The binder covered a stretch of β-strands and adjoining loops on a lysozyme inhibitor from Bergeyella porcorum. The strands presented a surface rich in isoleucine, while the loops supplied acidic side chains and asparagines. Every structure and binding effect described here was computed, and however plausible, none was measured.

Target sequence: MIMKKIIFALSIGILMLNCKDGGNKGVVAQENTITEEKFRYVAEDGSNTHITFINDNGNEKIKIFSNNKTITLPKTNTTPEGNLYAEHDIEVKTWGDSLSITQGNAIILLKKARGQ

Starting minibinder, 63 residues: SEEEVKALTRIKNALEDILNALQKKVKAMEAAGDDSEELKSLKRMIKITEKAVIETAMAIPAN

In silico complex, binder last:
């Protein structure tokens, strides 16, 4: 998308271009790009977990909604198989349609629900 | 609140201890060639306990 390339290129020189124009009241607003993709995942016990993959201006995060609680974990690594998200002692791995949540010796395996 | 965090942490630690004991027992039973309904029941308890650990951990504030 042309707008994304313009934002990237302007991050370095935006102020210089505005100064050259002199009296230009329209500052080139840097677009904030936040994308969210929501999916329903199903645990082995049949329970639903709502997962949101967030890209906040390049800062990738996973949001997990369960039991009226939301936890958000930053992406910490990309592997050949998928992505890693972690904060403190909670770790989430994603690969294909699979997702696991790990806390110490505890692990929950989830699968993306059909039709998503 | 600080008291709520302390209580949740104690619950999480207790659940982790139970999980560790269950995992050790199942591992020993599998090594002995056990294929009983008791083994299957313990594996189901492990899954329930794992979920409880993770849900409790998610309920503790990140600060």
């Amino acid at each position: 998308m042309i707008m994304k390339k313009i934002i990237f290129a302007l991050s370095i020189g935006i102020l210089m271009l505005n100064c050259k124009d002199g009296g230009n009241k329209g500052v080139v607003a840097q677009e904030n790009t936040i994308t969210e993709e929501k999916f329903r995942y199903v645990a082995e016990d049949g329970s639903n977990t709502h997962i949101t993959f967030i890209n906040d201006n390049g800062n990738e995060k996973i949001k997990i909604f369960s039991n009226n609680k939301t936890i958000t974990l930053p992406k910490t690594n990309t592997t050949p198989e998928g992505n890693l998200y972690a904060e403190h002692d909670i770790e989430v791995k994603t690969w294909g349609d699979s997702l696991s949540i790990t806390q110490g010796n505890a692990i929950i395996l989830l699968k993306k629900a059909r039709g998503q | 609140s600080e008291e709520e965090v302390k209580a949740l942490t104690r619950i999480k630690n207790a659940l982790e201890d139970i999980l560790n004991a269950l995992q050790k027992k199942v591992k020993a039973m599998e090594a002995a060639g056990d294929d009983s309904e008791e083994l299957k029941s313990l594996k189901r308890m492990i899954k329930i306990t794992e979920k409880a650990v993770i849900e409790t951990a998610m309920a503790i504030p990140a600060n």

The binder's second helix laid Glu50, Val53, Ile54, Ala57 and Met58 against the strands. On the same helix, Lys47 and Lys51 formed salt bridges with target Glu44 and Asp45, respectively, and Glu55 hydrogen-bonded to target Asn67. The first helix reached the target through Lys12, Leu19 and Gln23. Each mutant was made from the best design so far, the incumbent, and compared with it.

The first mutant changed binder leucine 19 to alanine. The leucine had rested against target Asn105 and Ala106. Predicted affinity decreased sharply, and the binder could no longer be placed on the target with confidence. A lone methyl group was probably too short to fill the space between the first helix and the target.

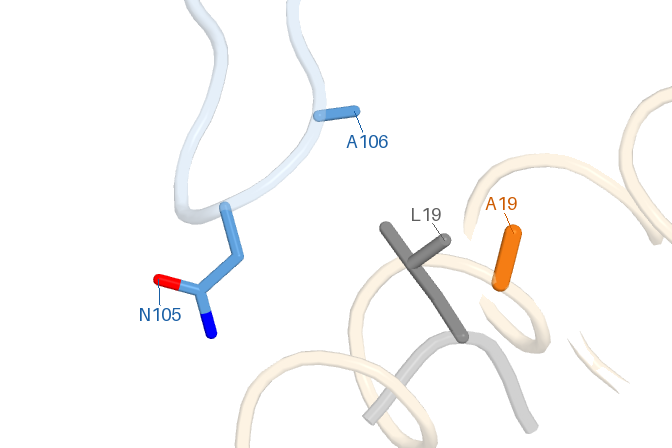
Binder leucine 19 to alanine, with the old side chain in gray, the new one in orange, and target Asn105 and Ala106 in blue. The close-ups each come from a single predicted structure, whose polar contacts are dashed; only those that persist from model to model count as bonds in the text.

Methionine 58 to phenylalanine altered a second-helix residue that lay on target Ile64 and Ile71. Computed binding was about the same, and the starting design remained the incumbent. The ring kept both contacts and also reached target Ile101. This hydrophobic patch apparently had room for an aromatic group, although the extra contact brought no clear benefit.

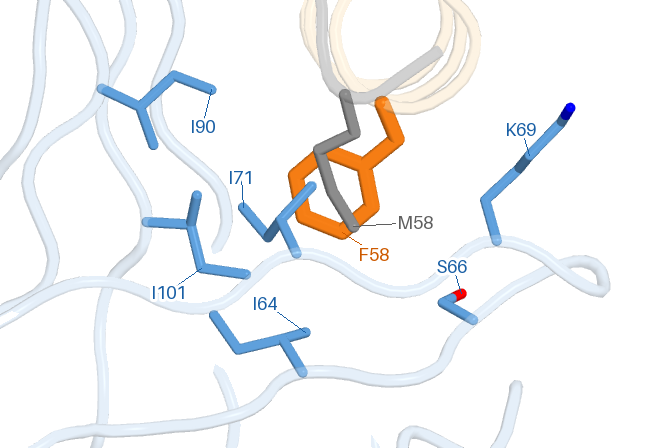
Binder methionine 58 to phenylalanine, among target residues including Ile64, Ile71 and Ile101.

Binder Glu50 lay along target Ala106 and Ile107, and glutamate 50 to arginine reversed its charge. The predicted effect was strongly negative. No reliable bound arrangement emerged, so there were no new contacts to interpret. The longer, positive side chain may have been a poor match for the strand beside it.

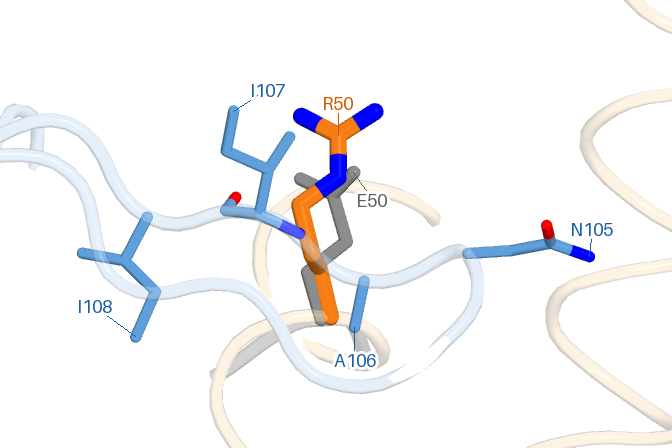
Binder glutamate 50 to arginine, overlaid on the earlier design's pose beside target Asn105 through Ile108.

Alanine 57 to glutamine enlarged a second-helix side chain that touched target Ile90 and Gln103. The modelled interface deteriorated severely, leaving the binder's position uncertain. The helix likely passed too close to the target here to accommodate a longer, polar group.

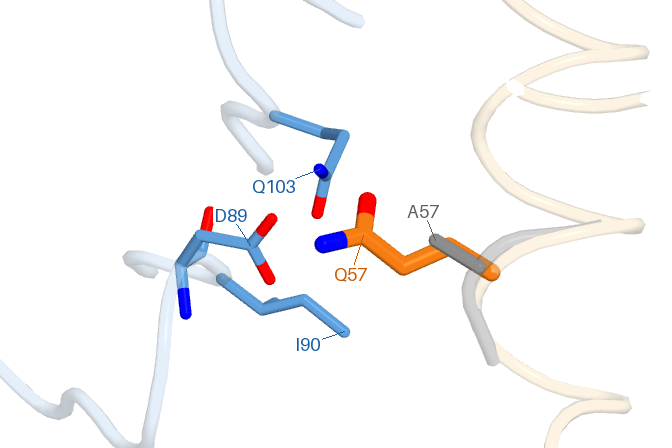
Binder alanine 57 to glutamine, overlaid on the earlier design's pose with target Asp89, Ile90 and Gln103.

On the first helix, glutamate 16 to arginine replaced a residue that only grazed target Gln103. Predicted affinity increased, and this mutant became the incumbent. The arginine settled against Gln103, and binder Gln23 added a hydrogen bond to target Asn105, whose backbone it already held. The longer reach may have helped, as may the loss of a negative charge facing a site with acidic loops.

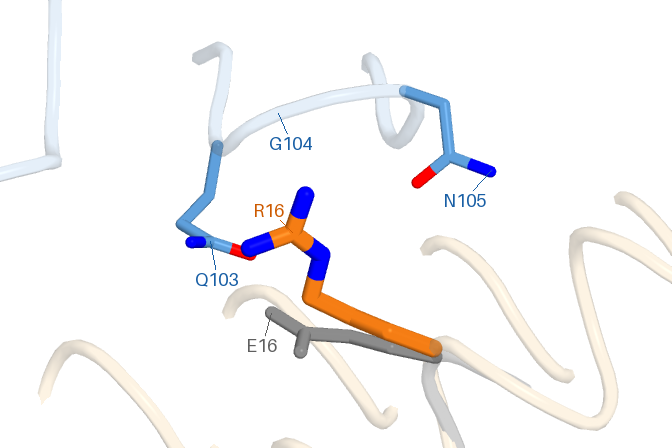
Binder glutamate 16 to arginine, near target Gln103, Gly104 and Asn105.

With binder Arg16 carried forward, leucine 19 to isoleucine reshaped the side chain covering target Asn105 and Ala106. The predicted effect was neutral, so leucine stayed. Isoleucine covered the same residues, while binder Arg16 shifted from target Gln103 to Asn105 and binder Gln23 lost its hydrogen bonds to that asparagine. A hydrophobic group of equal size seemed sufficient, even as the polar contacts around it rearranged.

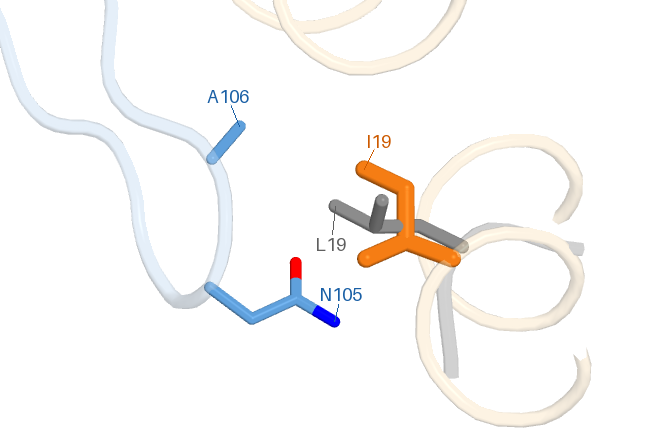
Binder leucine 19 to isoleucine at target Asn105 and Ala106, with the old binder overlaid on the new pose.

Glutamate 50 to lysine put a flexible amine where the binder's acidic side chain had met target Ala106 and Ile107. Computed binding went down steeply, and no dependable model of the complex resulted. Together with the arginine mutant, this suggested that the position either needed its carboxylate or could not accept a long, positive side chain.

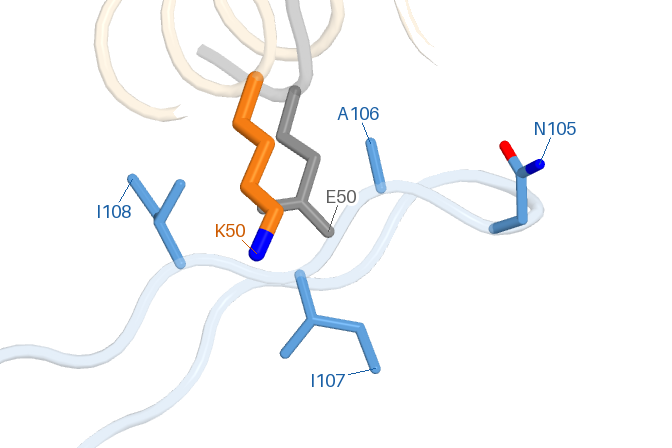
Binder glutamate 50 to lysine, alongside target Asn105 through Ile108.

Leucine 19 to serine exchanged the binder's hydrophobic contact with target Asn105 and Ala106 for a small polar group. There was a large decrease in predicted affinity. Serine made no lasting contact, binder Arg16 came away from target Gln103, and binder Gln23 lost its hydrogen bonds to target Asn105. As with alanine, the likely cause was too little nonpolar bulk to seat the first helix.

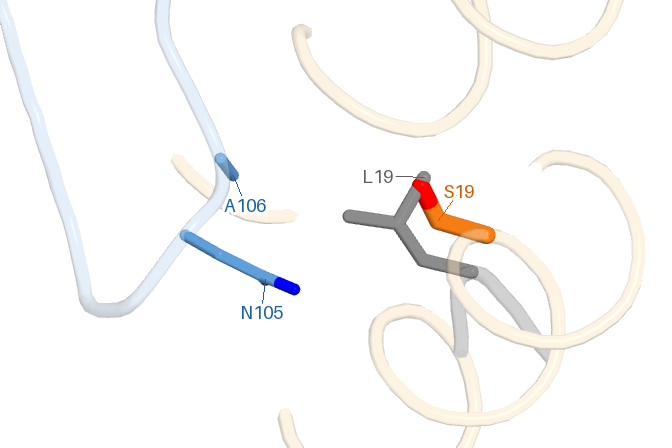
Binder leucine 19 to serine, opposite target Asn105 and Ala106.

Binder Ile54 sat among target Ile101, Ala106, Ile107 and Ile108, and isoleucine 54 to valine shortened it by a carbon. The modelled interface deteriorated. Valine kept the other contacts but no longer reached Ile107, and binder Arg16 left target Gln103. Binder Ala57 gained contact with Gln103 and binder Asn63 hydrogen-bonded to target His88, but these apparently could not offset a less complete filling of the hydrophobic patch.

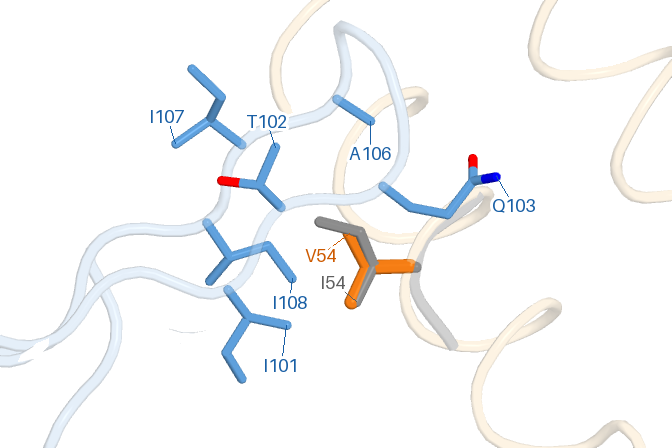
Binder isoleucine 54 to valine, among target residues including Ile101, Ala106, Ile107 and Ile108.

Isoleucine 54 to threonine brought a hydroxyl into the binder's contact with that same patch. The predicted effect was negative and large, with no trustworthy placement of the binder. Threonine is close to valine in shape, so the heavier penalty probably reflected the cost of burying a polar group among the target's isoleucines.

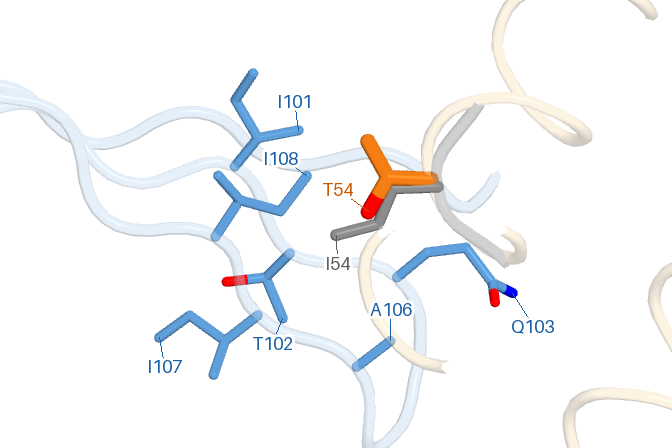
Binder isoleucine 54 to threonine, overlaid on the earlier design's pose near target Ile101, Ala106, Ile107 and Ile108.

Lysine 12 to glycine removed the first-helix side chain that formed a salt bridge with target Asp89. Computed binding went down. Glycine had no persistent contact with the target, and binder Arg16 no longer leaned on target Gln103. The missing charge pair was a likely cause, although glycine could also have loosened the helix.

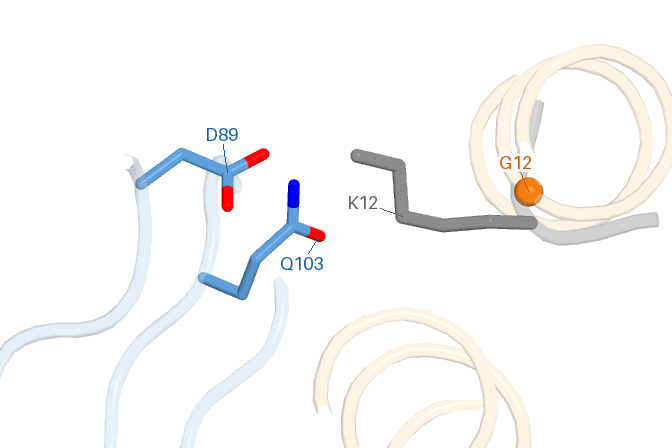
Binder lysine 12 to glycine, with target Asp89 and Gln103.

Methionine 58 to isoleucine placed a branched side chain where the binder's flexible methionine had touched target Ile64 and Ile71. The modelled interface improved, and the substitution joined Arg16 in the incumbent. Isoleucine kept Ile71 and traded Ile64 for target Lys69. Binder Glu55 gained a hydrogen bond to target Ser66, while binder Lys51 lost contact with target Ile108. The compact shape may have let the helix settle more favorably than methionine or phenylalanine did.

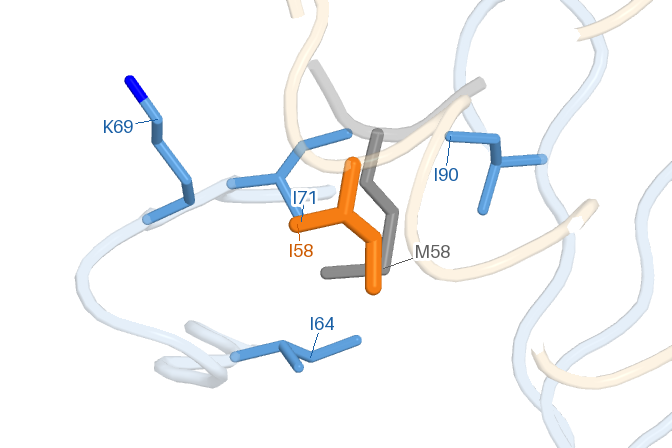
Binder methionine 58 to isoleucine, with target Ile64, Lys69, Ile71 and Ile90.

Near the end of the second helix, proline 61 to alanine changed a residue with no consistent target contact. The predicted effect was positive, and this substitution was also carried forward. Alanine only brushed target Ile71 and Ile90, but neighboring binder Ala62 now rested on target Lys69. Proline lacks the backbone hydrogen that helices use for bonding, so replacing it probably allowed a more regular final turn to lie against the target.

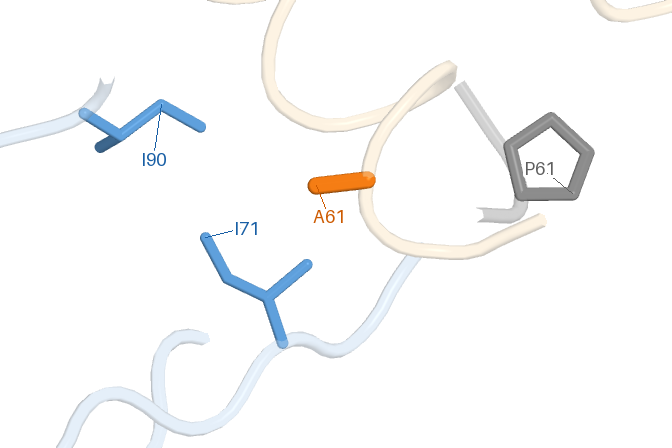
Binder proline 61 to alanine near target Ile71 and Ile90, with the old binder overlaid on the new pose.

Isoleucine 54 to methionine put a longer, unbranched side chain at the binder's contact with target Ile101, Ala106, Ile107 and Ile108. Predicted affinity decreased. Methionine spread to target Thr102 and Gln103, and binder Arg16 gained a backbone hydrogen bond with target Asn105, but both the methionine and binder Glu50 lost touch with Ile107. Isoleucine's shape and lower flexibility seemed to matter more than a wider reach.

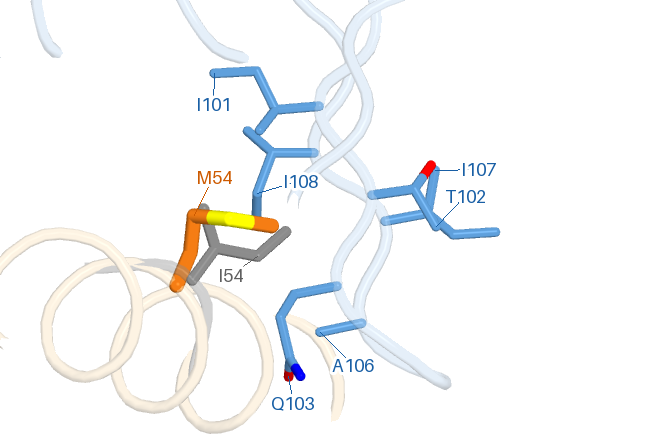
Binder isoleucine 54 to methionine, beside target Ile101 through Gln103 and Ala106 through Ile108.

Glutamine 23 to serine shortened the first-helix residue that hydrogen-bonded to target Asn105, including its backbone. Computed binding hardly moved, and the incumbent was kept. Serine did not engage the target steadily, while binder Ile54 shifted from target Ile107 toward Thr102 and Gln103. The glutamine's hydrogen bonds may have been worth little because water could satisfy the same groups.

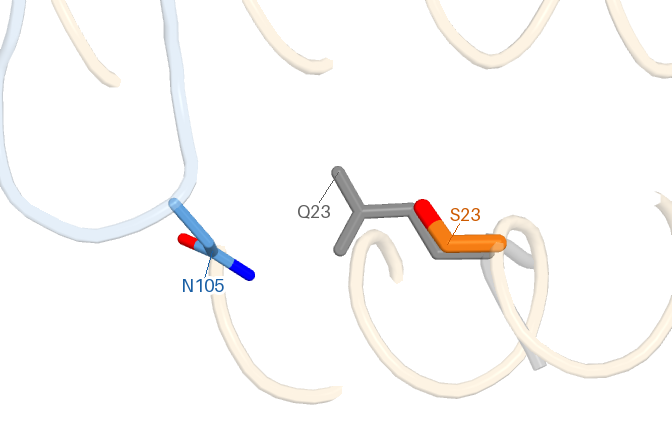
Binder glutamine 23 to serine, opposite target Asn105.

Leucine 19 to phenylalanine introduced a ring at the binder's contact with target Asn105 and Ala106. Predicted affinity was essentially unchanged, and leucine was retained. The ring covered the same residues, but binder Gln23 lost its hydrogen bonds to Asn105. Binder Lys51 reached target Ile108, and binder Ile54 exchanged target Ile107 for Thr102 and Gln103. Position 19 thus appeared to need hydrophobic bulk without demanding a particular shape.

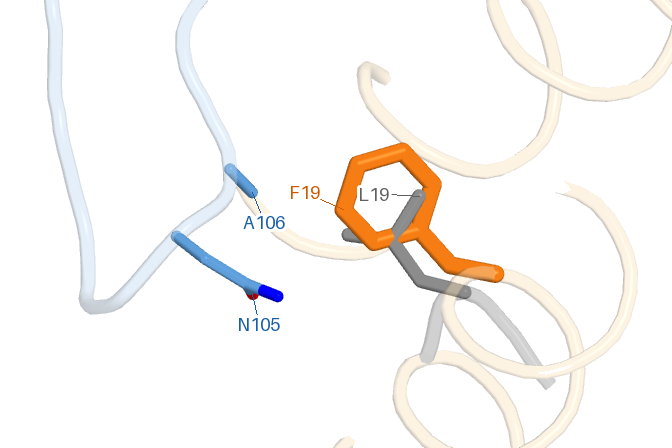
Binder leucine 19 to phenylalanine, with target Asn105 and Ala106.

Arginine 16 to lysine kept the charge of a binder residue that, in this incumbent, only skimmed target Gln103, Gly104 and Asn105. The modelled interface neither improved nor deteriorated appreciably, so arginine stayed. The new lysine lay against Gln103, while binder Lys12 gave up its own contact there. The earlier gain at this position therefore probably did not depend on arginine's particular head group.

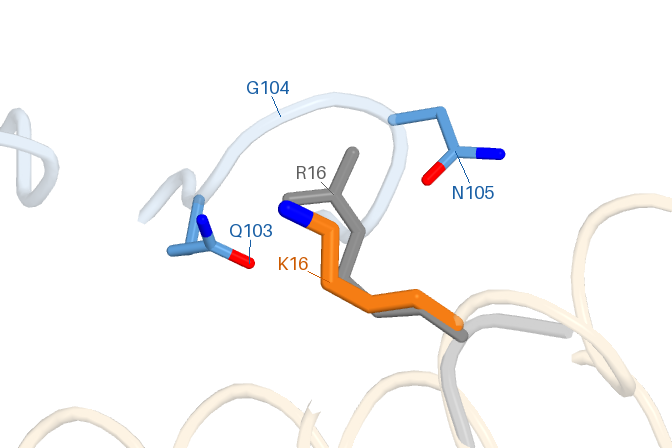
Binder arginine 16 to lysine, near target Gln103, Gly104 and Asn105.

The best design combined glutamate 16 to arginine, methionine 58 to isoleucine and proline 61 to alanine. Its predicted affinity was far higher than that of the start, and its interface was modelled with confidence.

Final sequence: SEEEVKALTRIKNALRDILNALQKKVKAMEAAGDDSEELKSLKRMIKITEKAVIETAIAIAAN

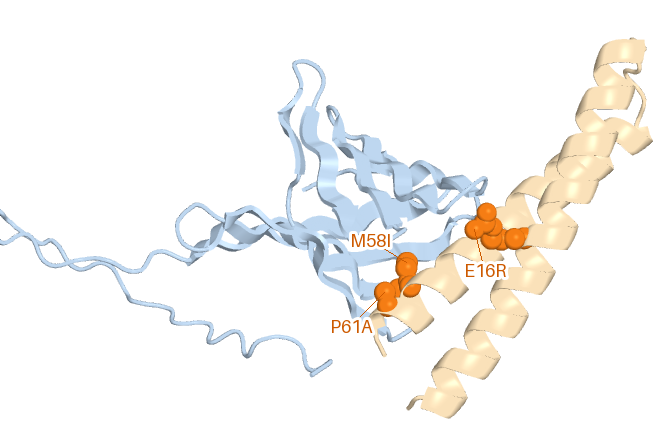
The whole final complex, with the target in pale blue, the binder in pale orange, and the side chains that differ from the start as orange spheres.

The predictions favored a closely fitted hydrophobic face on the binder's second helix. Binder Ile54, lying over target Ile101 and Ala106 through Ile108, was preferred to shorter, more polar and more flexible replacements alike. Position 57 favored a small alanine over glutamine, and position 58 favored isoleucine against target Ile71. Alanine was preferred to proline at the helix end, position 61. Binder Glu50, which hydrogen-bonded to the backbone of target Ile107 in the final model, tolerated neither positive replacement.

On the first helix, the predictions favored a bulky hydrophobic residue at position 19, lysine at 12 opposite target Asp89, and arginine or lysine at 16, whereas the hydrogen bonds from binder Gln23 appeared dispensable. The salt bridges from binder Lys47 and Lys51 to target Glu44 and Asp45 persisted, though their worth was untested. The substitutions most to be avoided, judging by computed binding, were a small residue at binder position 19, a positive charge at 50, a polar group at 54 and a longer polar side chain at 57.